Designing a nanobody against a Lactobacillus bacteriocin immunity protein

The starting design is a 113-residue nanobody that sits against a helical face of its target, a bacteriocin immunity protein from Lactobacillus.

Target sequence: MFFNKKENEAEEAFKKQLETVANDPAVKANAALSNLIEAAVKKVEKSESIRSIASNLDTQLRSNFAENELPKAVISLQLDLARYSAVGANGVVLK

Starting design: QVQLQESGGGLVQAGGSLRLSCAASGNISSFYLMGWYRQAPGKEREFVAAIFRGGSTYYADSVKGRFTISRDNAKNTVYLQMNSLKPEDTAVYYCASASKGYWGQGTQVTVSS

Folding the sequences together gives this model.
Amino acid sequence: MFFNKKENEAEEAFKKQLETVANDPAVKANAALSNLIEAAVKKVEKSESIRSIASNLDTQLRSNFAENELPKAVISLQLDLARYSAVGANGVVLK
Amino acid sequence: QVQLQESGGGLVQAGGSLRLSCAASGNISSFYLMGWYRQAPGKEREFVAAIFRGGSTYYADSVKGRFTISRDNAKNTVYLQMNSLKPEDTAVYYCASASKGYWGQGTQVTVSS
């Protein structure tokens, strides 16, 4: 797999974002939700595709949780996942 | 492919109001969760508000009580009513959806003191 500086920066930024969400008290209080976020962290650590991780996590959140079960931190993440699914690493690092 | 079109930005004096619109095209899955982010020059993107298809709403603390997000499900359109605007609300506002799609191009909101 070809790496570049931009892809590495995107992976680190995405991992940090996911870890911040995982540490949110409302997320920690929900084991199913916490497990999904931590699984995504592990996939980033293994350098799996950001597009794939974002798409899978979004699908799992939509499939497993009702609208009013999701903490604000997860809702903000879920909006970002749509962008990451569409444009990959560029969606994470472009400011 | 989902397309998002923001409108309603402009220049307004502090204390004024604006209403932003975001029209979504494409399939229904892009409408499940929609929201607004904003970004001022040199600052990180900030979450503003989100609304689910079922009507549940969420707001950043900095806008709660002043901004109202709503949607017209028949038109796949989301609105952001912004009242009591402050200079610190100055930013480009982006519409987003939680489906495979794109951020919109953004609409500039400028609040003069």

Numbering runs sequentially along each chain and follows no antibody scheme. The binder's Leu33 in CDR1 and its framework residues Tyr37 and Phe47 gather around target Leu79. In CDR2, Phe52, Gly54 and Tyr58 meet target Glu67, while Tyr32 in CDR1 rests on target Arg62. Salt bridges join binder Arg45 to target Asp80 and binder Asp61 to target Lys72.

All structures and binding effects here come from computation, with none measured in an experiment. Each design is made from, and compared with, the parent sequence, meaning the best one so far.

1. Binder Ser97 in CDR3 only grazes target Leu79 and Ala82. What does the substitution Ser97 to Trp do? Result: Predicted binding is about the same, and the parent sequence stays. The large ring finds no lasting contact with the target, so its extra surface apparently goes unused.

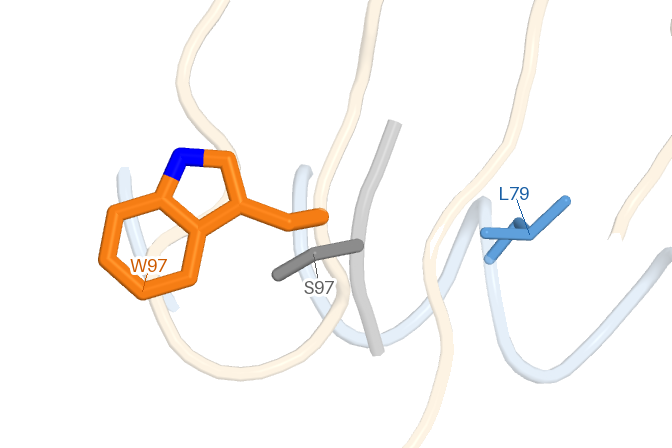
Ser97 to Trp near target Leu79, with the old side chain in gray, the new one in orange and the target in blue. Throughout, dashed lines are the polar contacts of just the one model drawn; the text follows the consensus of the predictions, so the two can differ.

2. Binder Phe52 in CDR2 lies against target Glu67 and Ile75. What comes of adding a hydroxyl, with Phe52 to Tyr? Result: There is little change in predicted binding, so Tyr is not adopted. It keeps both contacts and hydrogen bonds to target Gln78, perhaps only repaying the cost of taking the hydroxyl out of water.

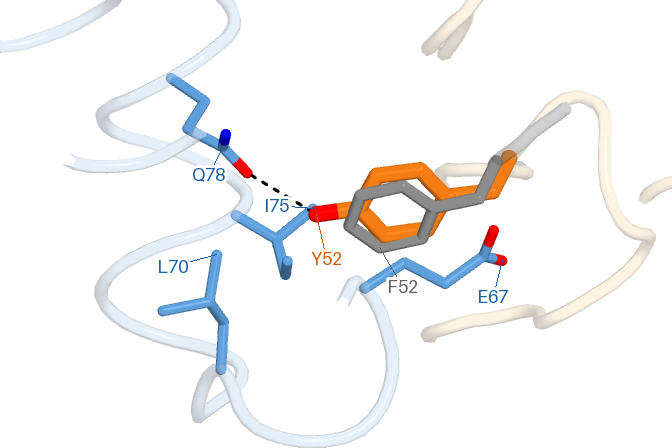
Phe52 to Tyr among target Glu67, Leu70, Ile75 and Gln78.

3. What if the same ring on target Glu67 and Ile75 gives way to a small amide, with Phe52 to Asn? Result: Predicted binding is stronger, and this design becomes the parent sequence. Asn52 only brushes Glu67, and binder Tyr58 loses its hydrogen bond to that residue's backbone. These contacts do not explain the gain.

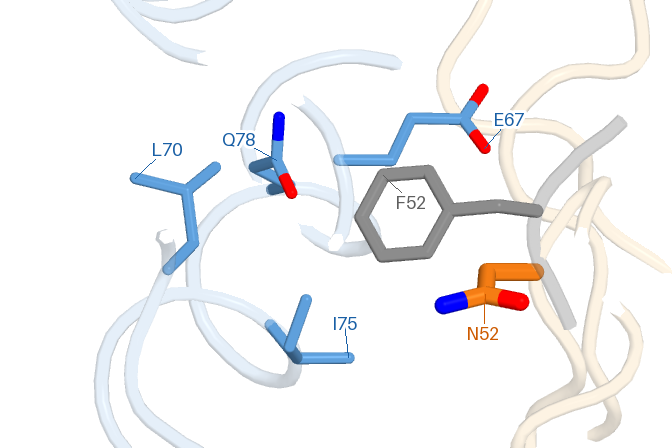
Phe52 to Asn among target Glu67, Leu70, Ile75 and Gln78.

4. In CDR3, binder Ala98 sits against target Gln78. How does the bulkier Ala98 to Leu fare? Result: Predicted binding is far weaker, and Ala stays. The nanobody can no longer be placed reliably on the target, which suggests too little room for leucine beside this helix.

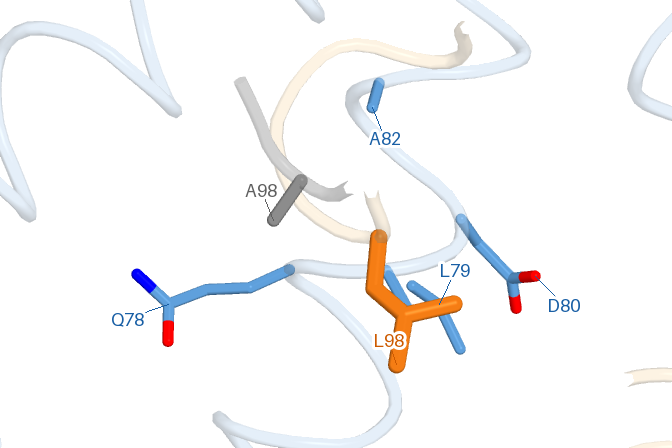
Ala98 to Leu, overlaid on the parent's pose, with target Gln78, Leu79, Asp80 and Ala82.

5. Binder Tyr58 leans on target Lys72 and Ile75, and binder Ala98 on target Gln78. What happens when both shrink, with Tyr58 to Ala and Ala98 to Gly? Result: The pair gives stronger predicted binding and is carried forward. Ala58 still reaches both partners, while Gly98 skims target Leu79 and Ala82. Binder Asn52 and Arg53 gain hydrogen bonds to target Glu67, and binder Tyr37 gains one to the Leu79 backbone, although the binder's Arg45 salt bridge and Leu33 contact with Ile75 disappear. Less bulk may let the nanobody settle differently, but neither substitution can be credited alone.

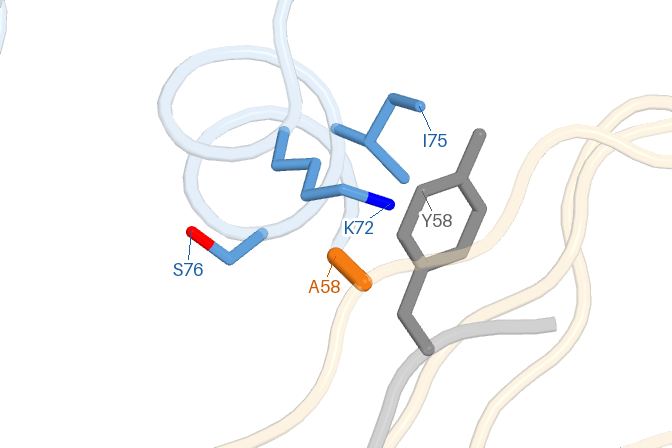
Tyr58 to Ala beside target Lys72, Ile75 and Ser76.

6. Binder Tyr32 now hydrogen bonds to target Asp58 and Arg62 and lies against the arginine. What follows from Tyr32 to Asn, which is polar but shorter? Result: Much weaker predicted binding leaves the parent sequence in place. No dependable arrangement of the complex emerges. Asparagine probably lacks the reach to bridge those two target residues.

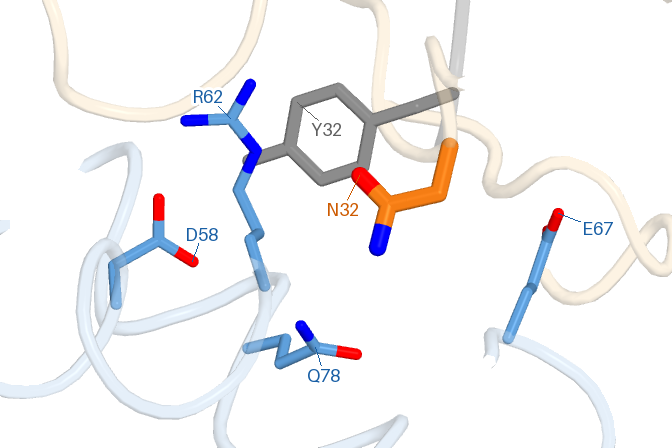
Tyr32 to Asn with target Asp58, Arg62, Glu67 and Gln78.

7. Binder Gly35 in CDR1 makes only slight contact with target Leu79. What does giving it a side chain, with Gly35 to Gln, do? Result: Predicted binding is far weaker, so Gly remains. The binding position becomes uncertain. A glycine with little contact may still matter by leaving space, here for Leu79 and the binder residues around it.

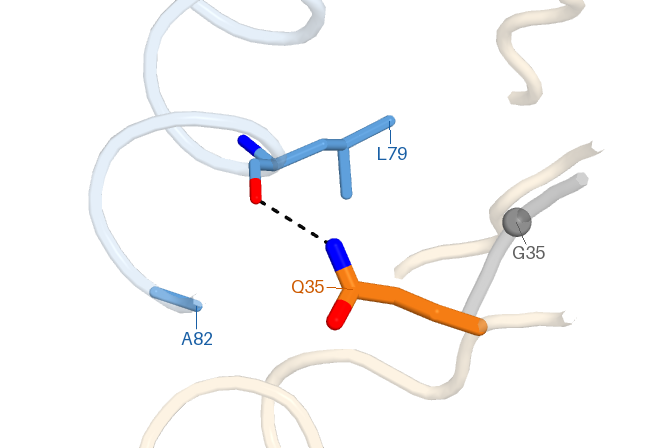
Gly35 to Gln near target Leu79 and Ala82.

8. Binder Arg53 holds target Glu67 through a salt bridge and a hydrogen bond from its own backbone, while binder Gly101 in CDR3 bonds backbone to backbone with target Ala82. How do Arg53 to Lys and Gly101 to Met fare together? Result: Both are dropped, as predicted binding is much weaker. The complex has no trustworthy placement. Lysine keeps the charge but changes its geometry, and methionine restricts a flexible backbone, so either could be responsible.

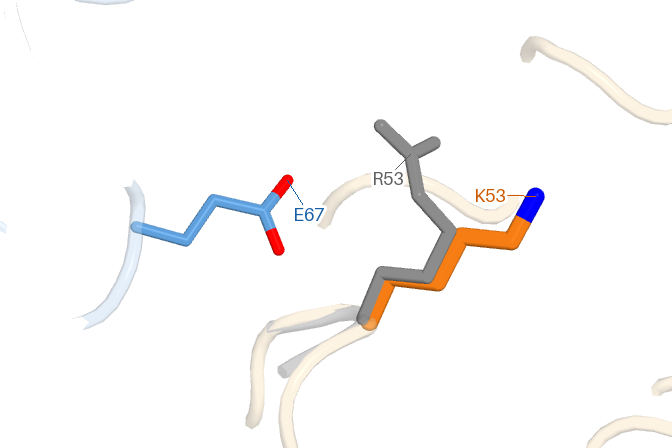
Arg53 to Lys, overlaid on the parent's pose, with target Glu67.

9. Binder Asn52 touches target Glu67 and hydrogen bonds to its backbone. What about another small polar residue, with Asn52 to Ser? Result: Predicted binding becomes far weaker, and Asn is kept. The model finds no convincing way to seat the nanobody. Serine may be too short to supply either the amide's hydrogen bond or the packing of the earlier aromatic rings.

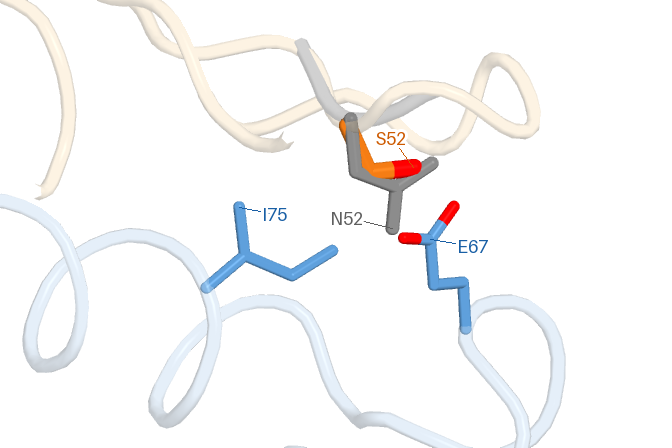
Asn52 to Ser, overlaid on the parent's pose, with target Glu67 and Ile75.

10. In CDR3, binder Ala96 rests on target Leu79, and binder Gly98 lightly meets Leu79 and Ala82. What do Ala96 to Gln and Gly98 to Asp bring? Result: This design has far weaker predicted binding and is set aside. Asp98 forms a salt bridge with target Arg62, but Gln96 hardly reaches Leu79. Binder Tyr32 and Tyr37 also lose their hydrogen bonds to target Asp58 and Leu79, respectively. The new charge pair seems unable to offset the disturbed fit.

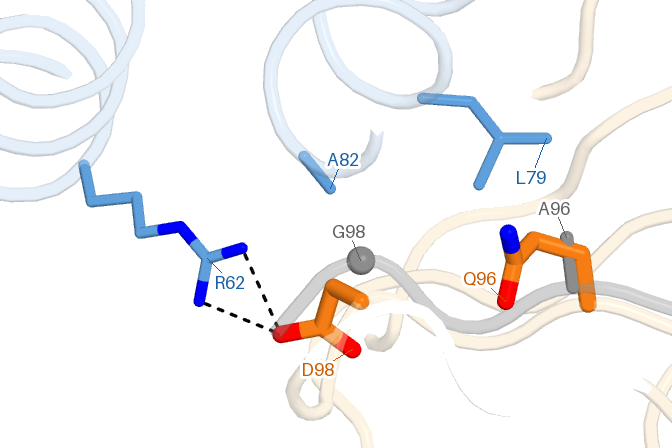
Gly98 to Asp and Ala96 to Gln with target Arg62, Leu79 and Ala82.

11. Binder Tyr32 still bonds to target Asp58 and Arg62. How does a branched hydrophobic residue, with Tyr32 to Val, compare? Result: Predicted binding is much weaker, and Tyr stays. Valine contacts target Glu67 instead, and binder Tyr37 loses its bond to the target's Leu79 backbone. Valine's side chain is short and cannot hydrogen bond, which likely makes it a poor partner for this charged patch.

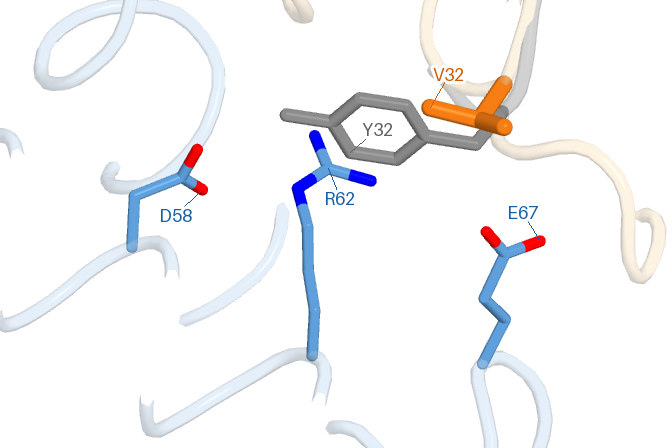
Tyr32 to Val with target Asp58, Arg62 and Glu67.

12. The backbone of binder Gly54 hydrogen bonds to target Glu67. What does a positive charge here, with Gly54 to Lys, do? Result: Predicted binding is weaker, and the substitution is not kept. Lys54 retains the backbone bond and lies against Glu67 without forming a salt bridge. Confining a long, charged side chain may cost more than that contact returns.

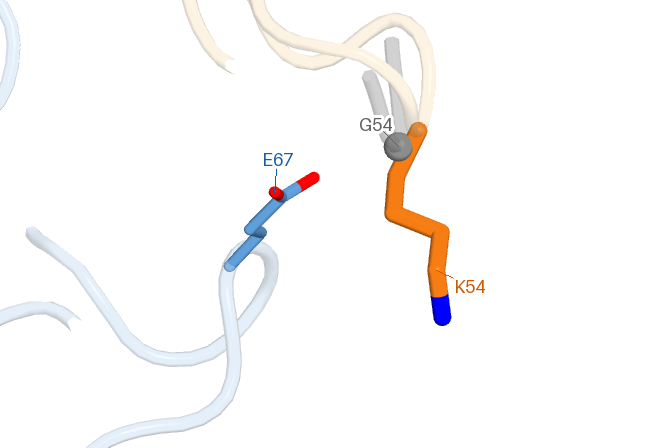
Gly54 to Lys beside target Glu67.

13. What if binder Tyr32, the partner of target Asp58 and Arg62, becomes long and positive, with Tyr32 to Arg? Result: Predicted binding is essentially unchanged, and the parent sequence keeps Tyr. Arg32 makes a salt bridge with Asp58 and still lies along Arg62. Repulsion between the arginines, and the loss of binder Tyr37's bond to target Leu79, may cancel the benefit.

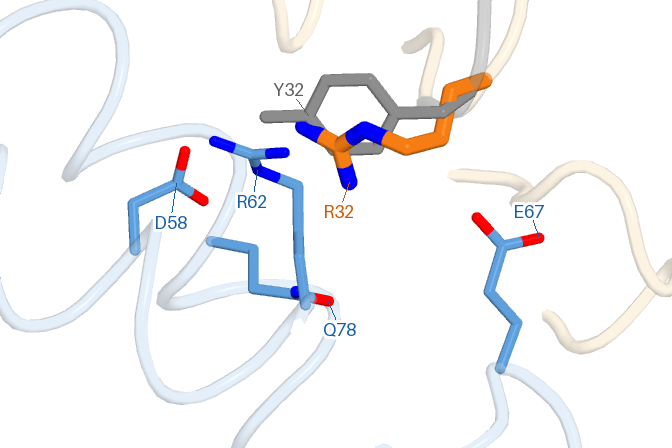
Tyr32 to Arg with target Asp58, Arg62, Glu67 and Gln78.

14. Binder Gly54 meets target Glu67 through its backbone alone. How does Gly54 to Ser fare? Result: Stronger predicted binding brings Ser54 into the parent sequence. It preserves the backbone bond and nestles against target Glu67 and Asn68. A compact, neutral side chain plausibly adds contact without the costs of lysine.

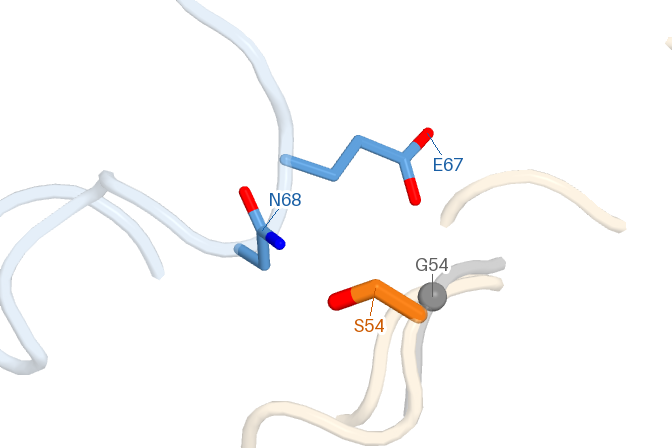
Gly54 to Ser beside target Glu67 and Asn68.

15. Binder Ala50 in CDR2 is just within reach of target Ile75 and Leu79. What happens with the larger hydrophobic side chain of Ala50 to Ile? Result: Predicted binding is far weaker, so Ala is retained. No reliable bound position is found. Although isoleucine suits these neighbors chemically, it probably needs more space than the interface offers.

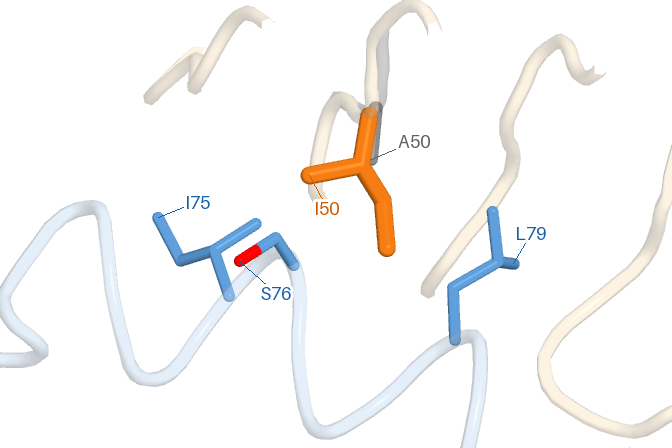
Ala50 to Ile, overlaid on the parent's pose, with target Ile75, Ser76 and Leu79.

16. Binder Ser54 contacts target Glu67 and Asn68, bonding to Glu67 through its backbone, and binder Ala96 touches target Leu79. What comes of Ser54 to Pro with Ala96 to Val? Result: Predicted binding is much weaker, and neither is carried forward. Both keep their packing partners, but position 54 loses its hydrogen bond and binder Asn52 no longer lies against Glu67. Proline's lack of a backbone NH is a likely cause, though valine's bulk may contribute.

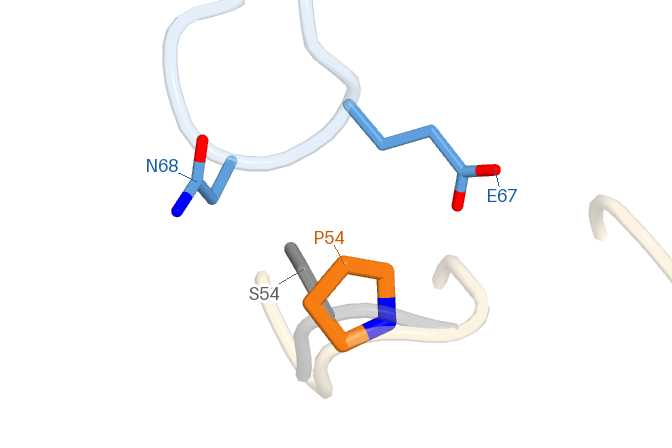
Ser54 to Pro beside target Glu67 and Asn68.

17. The backbone of binder Thr57 in CDR2 hydrogen bonds to target Lys72, while binder Ser97 grazes target Leu79 and Ala82. What do Thr57 to Leu and Ser97 to Thr do together? Result: Predicted binding is stronger, and both join the parent sequence. Leu57 loses that bond and only skims target Lys72 and Ile75, while Thr97 makes the same faint contacts as serine. Binder Ser54 and Trp103 stop packing against target Glu67 and Arg83, respectively, and binder Lys64 nears the like-charged Lys72. The contacts offer no clear reason for the improvement.

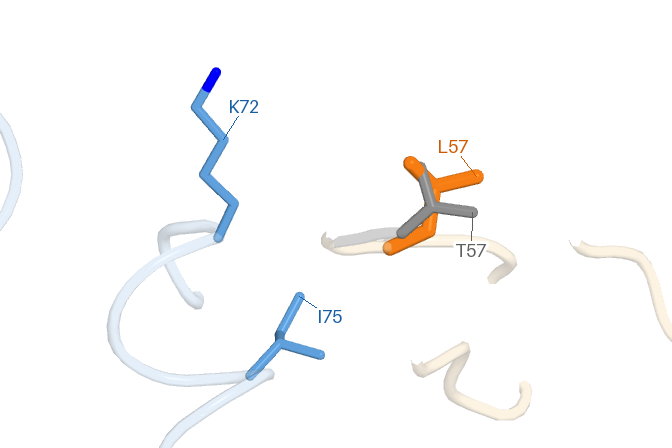
Thr57 to Leu beside target Lys72 and Ile75.

18. Binder Tyr32 bonds to target Asp58 and Arg62, and binder Ser56 in CDR2 to the backbone of target Glu67. How does Tyr32 to Arg fare alongside Ser56 to Asn? Result: Predicted binding is far weaker, and the parent sequence stands. Asn56 keeps the bond to the Glu67 backbone, but binder Asn52 loses its own, and Arg32 leaves both partners and merely brushes Glu67. Since Arg32 alone is neutral in design 13, the loss may reflect Asn56, the changed parent sequence or their combination with Arg32.

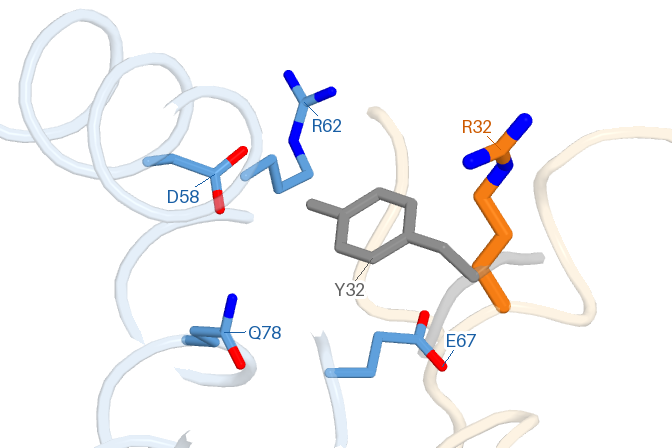
Tyr32 to Arg with target Asp58, Arg62, Glu67 and Gln78.

The best overall is design 17, with a confidently modelled interface and far stronger predicted binding than the start. It carries Phe52 to Asn, Gly54 to Ser, Thr57 to Leu, Tyr58 to Ala, Ser97 to Thr and Ala98 to Gly.

Final sequence: QVQLQESGGGLVQAGGSLRLSCAASGNISSFYLMGWYRQAPGKEREFVAAINRSGSLAYADSVKGRFTISRDNAKNTVYLQMNSLKPEDTAVYYCATGSKGYWGQGTQVTVSS

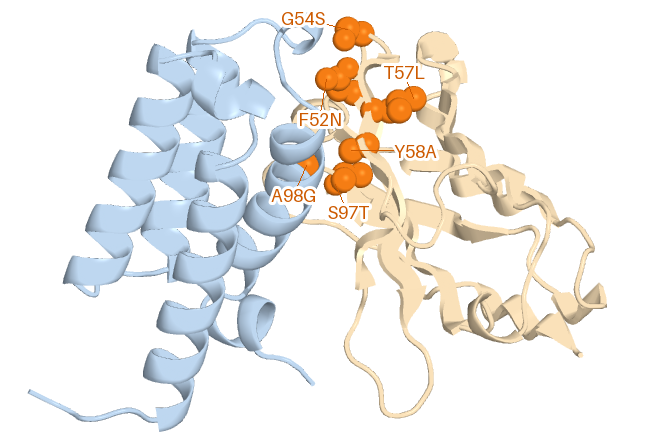
The whole final complex, with the target in pale blue, the binder in pale orange and the side chains that differ from the start as orange spheres.

What does this target want from a binder? The predictions favor a close fit around target Leu79, supplied by the hydrophobic and aromatic side chains of binder Leu33, Tyr37, Phe47 and Ala96, with Tyr37 also hydrogen bonding to target Asp80. Nearby, they favor small residues at binder positions 35, 50 and 98.

Around target Glu67, they favor a compact, polar CDR2, in which Asn52 and Ser56 bond to the target's backbone while Arg53 and Ser54 bond through their own. At target Asp58 and Arg62, binder position 32 does best with a long side chain that can hydrogen bond, and tyrosine is the safest choice. Binder Ala58, Leu57 and Thr97 belong to favored designs, though each is tested only in a pair.

The predictions argue against added bulk at binder positions 35, 50 and 98, short side chains at 32, serine at 52, and lysine or probably proline at 54. An extra hydrogen bond or salt bridge does not by itself ensure stronger predicted binding, so each is best weighed against the fit it might disturb.